Biochemist: A tyrosine sits on a strand of our target, facing both a helix and a strand of a 93-residue minibinder. The target is a DUF1737 domain-containing protein from Loktanella.

Its sequence is: MTKIYRLLTEDDTSAFCHKVSDALSKGWELYGTPTYAFDQANGVMRCGQAVTKDISVDYHADMKLGQQ

The binder starts as: SMKPLRKALQDLVDWLRSEGVKVKEAKIDAPESFMTPAKEILAIAGLAPLRAFIPEIIEKKGKDLVVVITVKPSEDDGGKDVDVEGVISPKNQ

Predicted structure:
């Protein structure tokens, strides 16, 4: 069983909520609490959320984790 | 100009190897022009939970693991945002 890990990042807008919700709908699980960083150049807050998932397929280098 | 991110990644790799975990690959697959200070901070923050997640896997499955870590532009938004990806597989022994 292979475990995959991804940090989802997005501006602190509803787009972040949709990105996280889409991952949850695909069976990813939240890992830990969100992270924040201020993007001084663009004047916006940026968010991150770690997510994890178990997959049964073998990993290969051209695998797209966003499609799992 | 990605020195903090490179150090954070190397520290994680060094720690994993000291725990007996094989790191097959760990790379930053992005040009410096992509990696703004905010993206770098988030990428570093995205590496930190692996220090808790991987020991959880070791507790359940043992330390015969192979790890791949990649920091790269997100494929989901045409390369706008940064992604931190990890793959943790059992060694085939």
């Amino acid at each position: 069983m292979t475990k995959i890990y991804r940090l989802l990042t997005e501006d602190d807008t509803s787009a972040f909520c949709h990105k996280v919700s889409d991952a949850l709908s695909k069976g990813w699980e939240l890992y830990g609490t969100p992270t924040y960083a201020f993007d001084q150049a663009n004047g916006v807050m940026r968010c991150g959320q770690a997510v994890t998932k178990d997959i049964s397929v073998d990993y290969h280098a051209d695998m797209k984790l966003g499609q799992q | 100009s990605m020195k903090p991110l490179r150090k954070a990644l190397q520290d994680l790799v060094d720690w994993l190897r000291s725990e007996g975990v094989k790191v097959k690959e760990a790379k930053i697959d992005a040009p410096e022009s992509f990696m703004t200070p905010a993206k770098e901070i988030l990428a570093i923050a995205g590496l930190a939970p692996l220090r808790a997640f991987i020991p959880e896997i070791i507790e359940k499955k043992g330390k015969d693991l192979v790890v791949v870590i990649t920091v790269k532009p997100s494929e989901d938004d045409g390369g706008k945002d940064v992604d931190v990806e990890g793959v943790i597989s059992p060694k085939n022994q």

Structural biologist: Every structure and outcome here is a model's prediction, with no experimental check.

Biochemist: The first trial is E56F, in the binder's second helix. What happens?

Structural biologist: E56 lies against the target's Y31 and hydrogen bonds to it. With phenylalanine, predicted binding is greatly reduced. The model cannot place the binder reliably, so the missing hydrogen bond is only a possible cause.

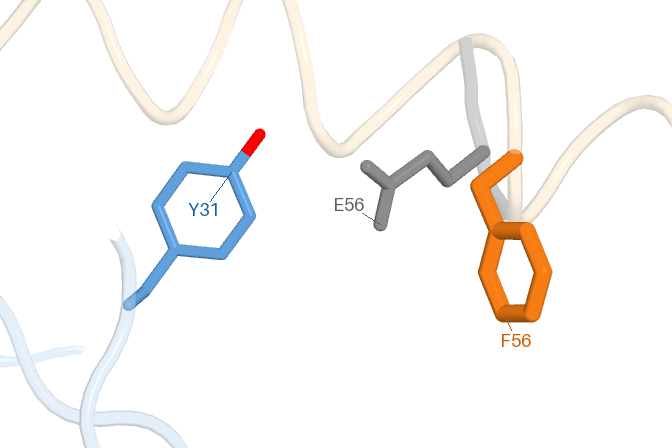
E56F beside target Y31, with the old side chain gray, the new one orange and target residues blue. Here and below, any dashes link polar atoms that lie close in one sampled model; the discussion ignores those that don't recur across predictions.

Biochemist: What about I88Q, in the binder's third strand?

Structural biologist: I88 pairs its backbone with the target's K3. The variant is less likely to bind, by the model, and no dependable complex emerges. Perhaps glutamine supports the strand less well than branched isoleucine.

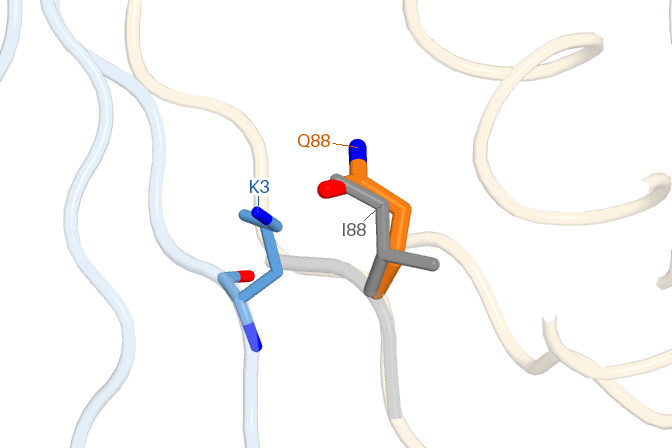
I88Q with target K3.

Biochemist: And V84F, on the same strand?

Structural biologist: V84 touches the target's L7, and their backbones hydrogen bond. Predicted binding is reduced. Phenylalanine reaches target Y5 as well as L7, but the backbone bond disappears and binder E56 leaves target Y31. The ring probably crowds the strand pairing.

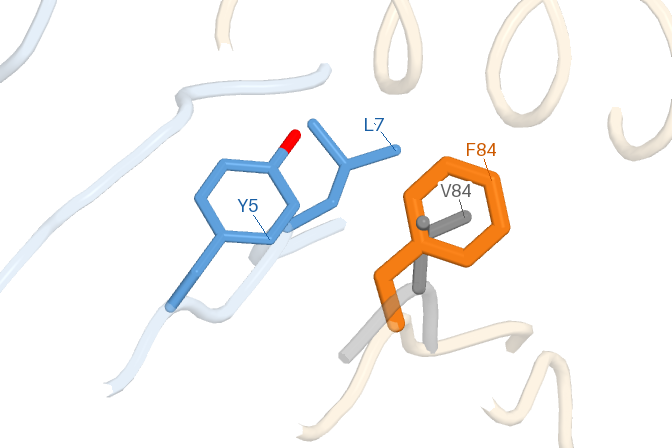
V84F near target Y5 and L7.

Biochemist: Back in the helix, what does I57E do?

Structural biologist: I57 rests against the target's K3. The mutation leaves predicted binding essentially unchanged. Glutamate keeps that contact and adds a salt bridge, perhaps offset by binder K60 approaching the same lysine. The starting design remains the current lead.

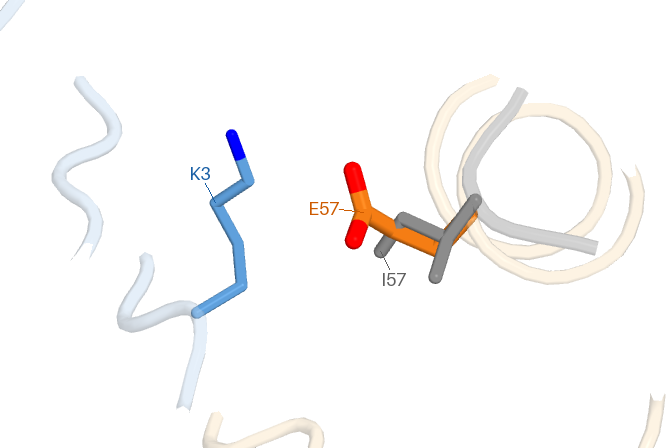
I57E next to target K3.

Biochemist: How does the loop mutation E75W fare?

Structural biologist: E75 touches the target's K64. By the model, tryptophan makes binding less likely. It finds no lasting partner, suggesting that an acid better suits this spot near a lysine.

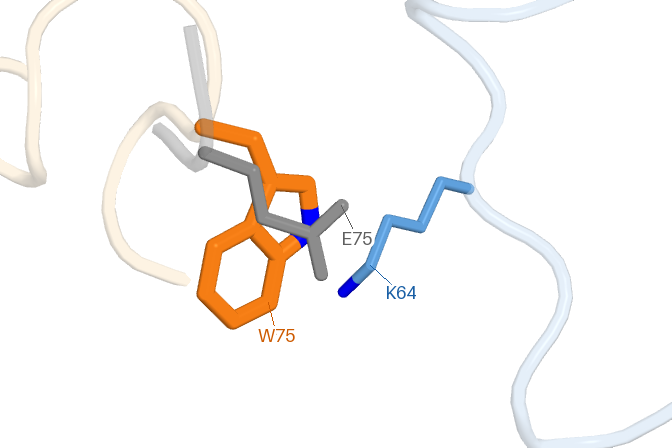
E75W and target K64.

Biochemist: What if G46T adds a side chain in the helix?

Structural biologist: The G46 backbone hydrogen bonds to the target's Y5. Predicted binding is reduced, and the binder's placement becomes uncertain. My inference is that the helix approaches too closely to leave room for threonine.

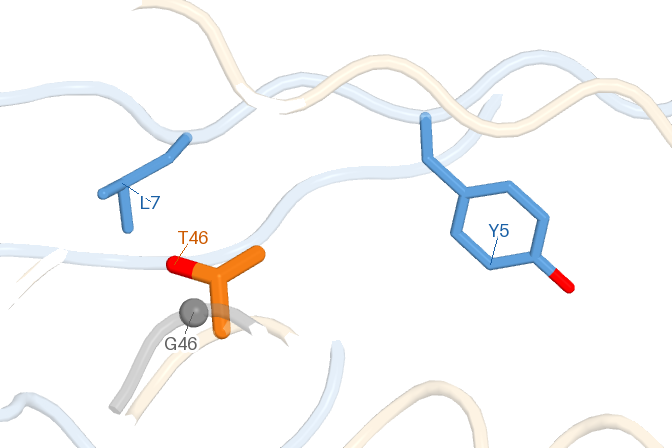
G46T beside target Y5 and L7.

Biochemist: And D81N, in the loop before the third strand?

Structural biologist: D81 touches the target's T9 and forms salt bridges with its K19 and R46, but sits near its negatively charged E10. Predicted binding is greatly improved, making this the current lead. Asparagine keeps the T9 contact and hydrogen bonds to E10 and R46, while binder T36 gains a hydrogen bond to target D39. A neutral amide probably suits this patch of mixed charges because it engages both kinds without repulsion.

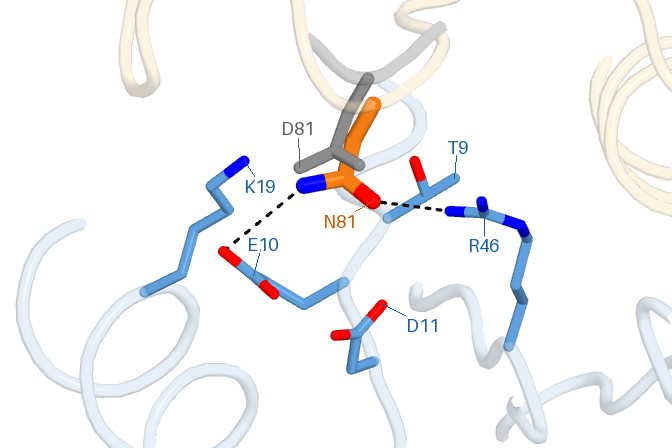
D81N among target T9, E10, D11, K19 and R46.

Biochemist: On that background, what comes of K39L in the helix?

Structural biologist: K39 lies against the target's R46, positive beside positive. Predicted binding stays about the same, so lysine remains. Leucine keeps the contact without the charge, which suggests the repulsion costs little.

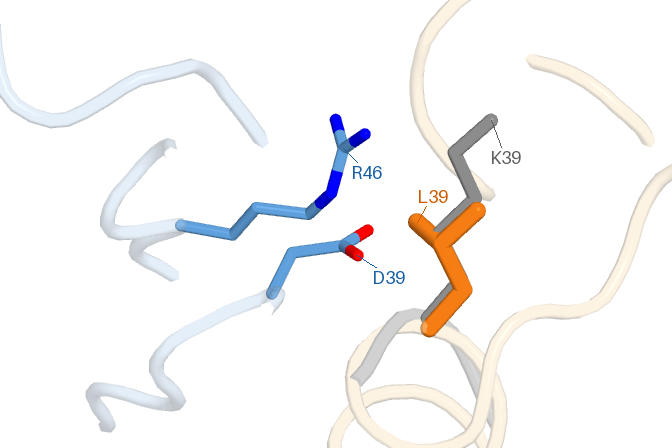
K39L near target D39 and R46.

Biochemist: D83E lengthens an acid on the third strand. What follows?

Structural biologist: D83 forms a salt bridge with the target's R6. The variant is more likely to bind, by the model, and becomes the current lead. Glutamate keeps the bridge, while binder F53 and E56 regain hydrogen bonds to target Y31 that were lost with D81N. The longer reach may let the binder settle more comfortably.

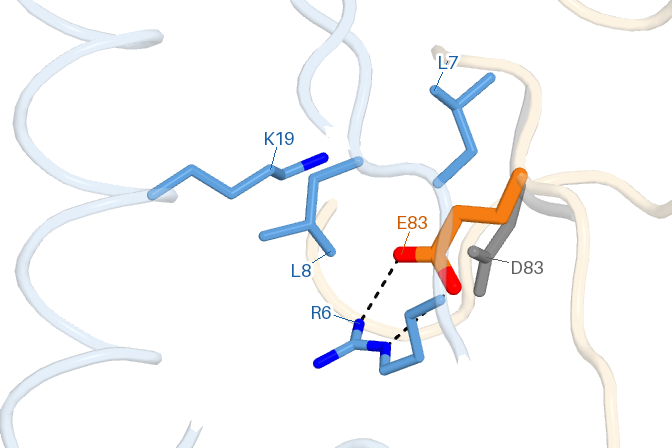
D83E with target R6, L7, L8 and K19.

Biochemist: And E83W at that position?

Structural biologist: E83 pairs with the charge of target R6. Replacing it reduces predicted binding. Tryptophan lies against the arginine, and binder E85 gains a salt bridge to it while binder D76 loses its own. That rearrangement apparently cannot replace the acid at 83.

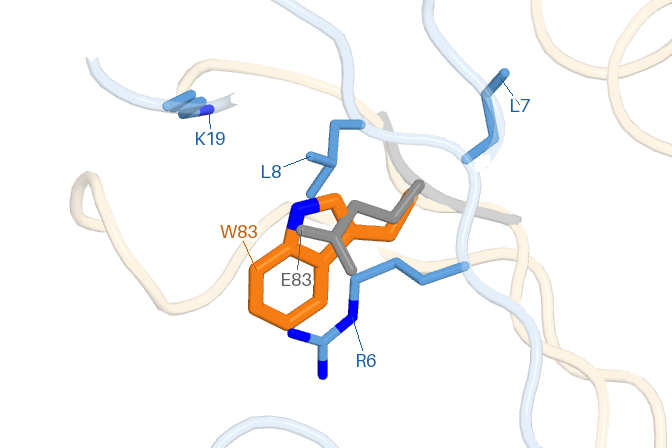
E83W with target R6, L7, L8 and K19.

Biochemist: What does K80L do in the preceding loop?

Structural biologist: K80 makes salt bridges to the target's E10 and D11. The model rates this variant less likely to bind. Leucine has no stable contact, and the binder's hydrogen bonds to target Y31 also go. The acidic patch seems to favor a positive partner.

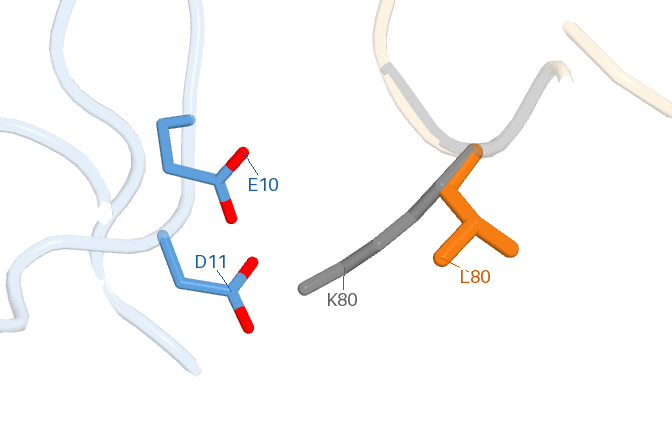
K80L beside target E10 and D11.

Biochemist: How about P49I, within the helix?

Structural biologist: P49 sits against the target's Y5 and Y31. Predicted binding is improved, and the mutation joins the current lead. Isoleucine touches the same tyrosines, and binder K61 gains a hydrogen bond to the backbone of target M1. Proline lacks the amide hydrogen used in helical bonding, so removing it may steady the helix.

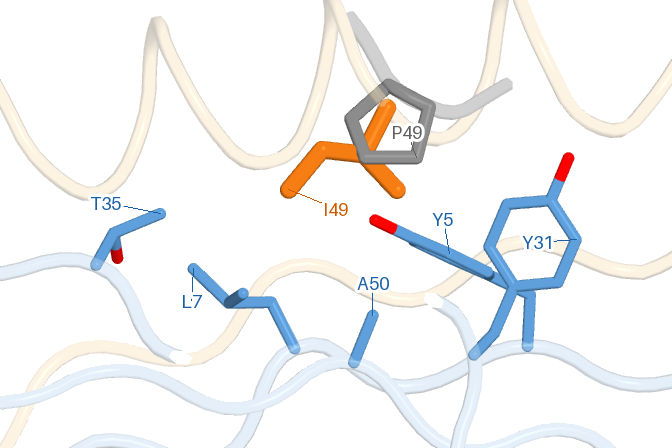
P49I among target Y5, L7, Y31, T35 and A50.

Biochemist: Suppose I49E puts a charge there?

Structural biologist: I49 contacts those same target tyrosines. There is no appreciable change in predicted binding, and isoleucine stays. Glutamate also lies against both rings, so the earlier gain probably owes more to losing proline than to adding a hydrophobic group.

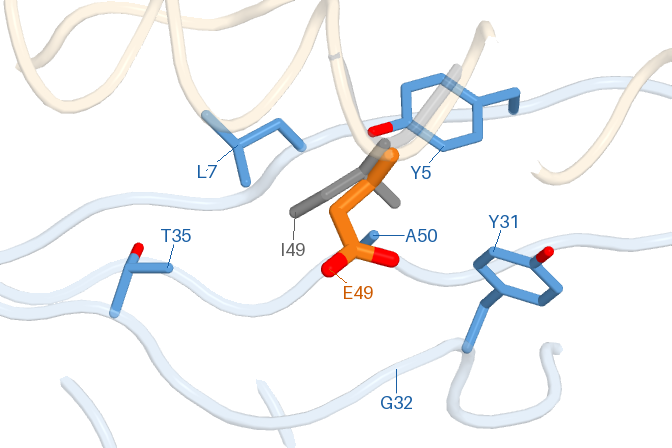
I49E among target Y5, L7, Y31, G32, T35 and A50.

Biochemist: What happens with N81G in the loop?

Structural biologist: N81 touches the target's T9 and E10 and hydrogen bonds to its E10 and R46. With glycine, predicted binding is reduced. It only grazes T9 and R46, suggesting that neutrality is not enough and the amide's contacts matter.

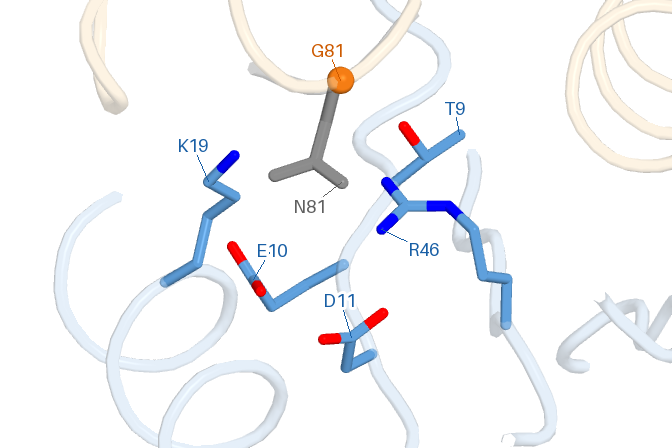
N81G near target T9, E10, D11, K19 and R46.

Biochemist: And F53L, along the helix?

Structural biologist: F53 rests on the target's Y31 and T52. Predicted binding is effectively unchanged, so the current lead keeps phenylalanine. Leucine covers both residues and reaches target K3 and Y5, so an aromatic ring appears dispensable here.

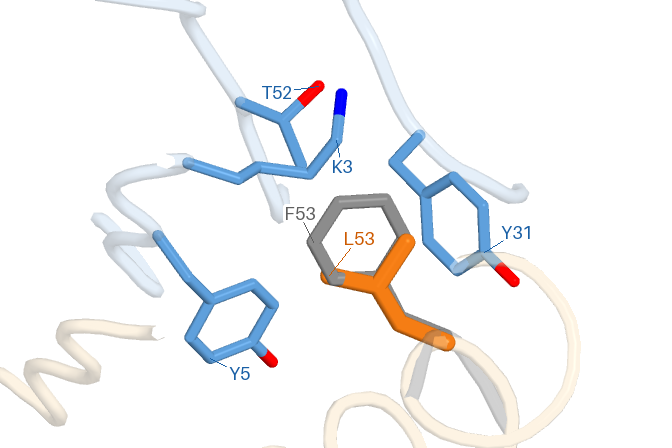
F53L with target K3, Y5, Y31 and T52.

Biochemist: What does N81D do on this background?

Structural biologist: It replaces the amide bonded to target E10 and R46 with the original acid. By the model, binding becomes less likely. Aspartate recovers salt bridges to the target's K19 and R46 but sits close to its E10 and D11, where repulsion probably outweighs them.

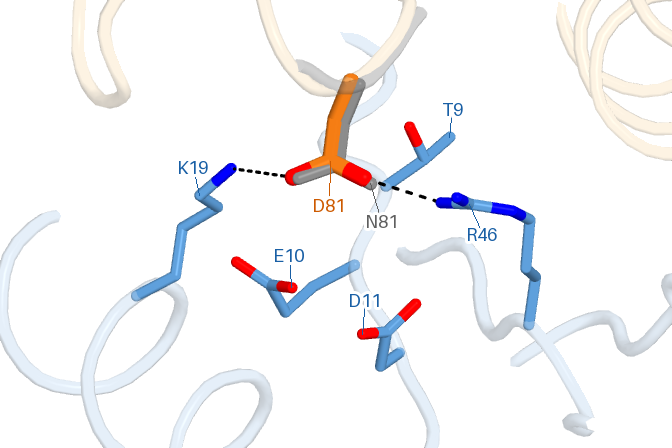
N81D among target T9, E10, D11, K19 and R46.

Biochemist: Which design comes out best overall?

Structural biologist: The one carrying D81N, D83E and P49I. Its predicted binding is greatly improved over the start, and its interface is modelled with confidence.

Its sequence is: SMKPLRKALQDLVDWLRSEGVKVKEAKIDAPESFMTPAKEILAIAGLAILRAFIPEIIEKKGKDLVVVITVKPSEDDGGKNVEVEGVISPKNQ

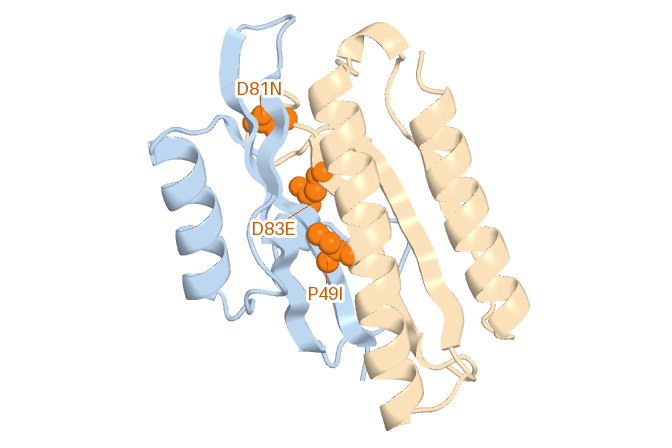
The final complex, with the target pale blue, the binder pale orange and the side chains from P49I, D81N and D83E as orange spheres.

Biochemist: So what does this target want from a binder?

Structural biologist: The predictions favor a strand whose backbone at V82, V84, G86 and I88 bonds to the target's T9, L7, Y5 and K3, with branched aliphatic side chains at 84 and 88. Alongside it, a helix sets A38, I41 and L42 around target A37 and runs over target Y5 and Y31. That helix does best with glycine at 46, isoleucine or glutamate in place of proline at 49, and glutamate at 56. Binder positions 39, 53 and 57 tolerate the alternatives tried.

Around the target's charges, the model favors lysine at 80 for E10 and D11, a neutral amide at 81 between E10 and R46, and glutamate at 83 for R6. It disfavors an acid or glycine at 81, extra bulk at 46 or 84, and hydrophobic replacements for the charged residues at 56, 75, 80 and 83.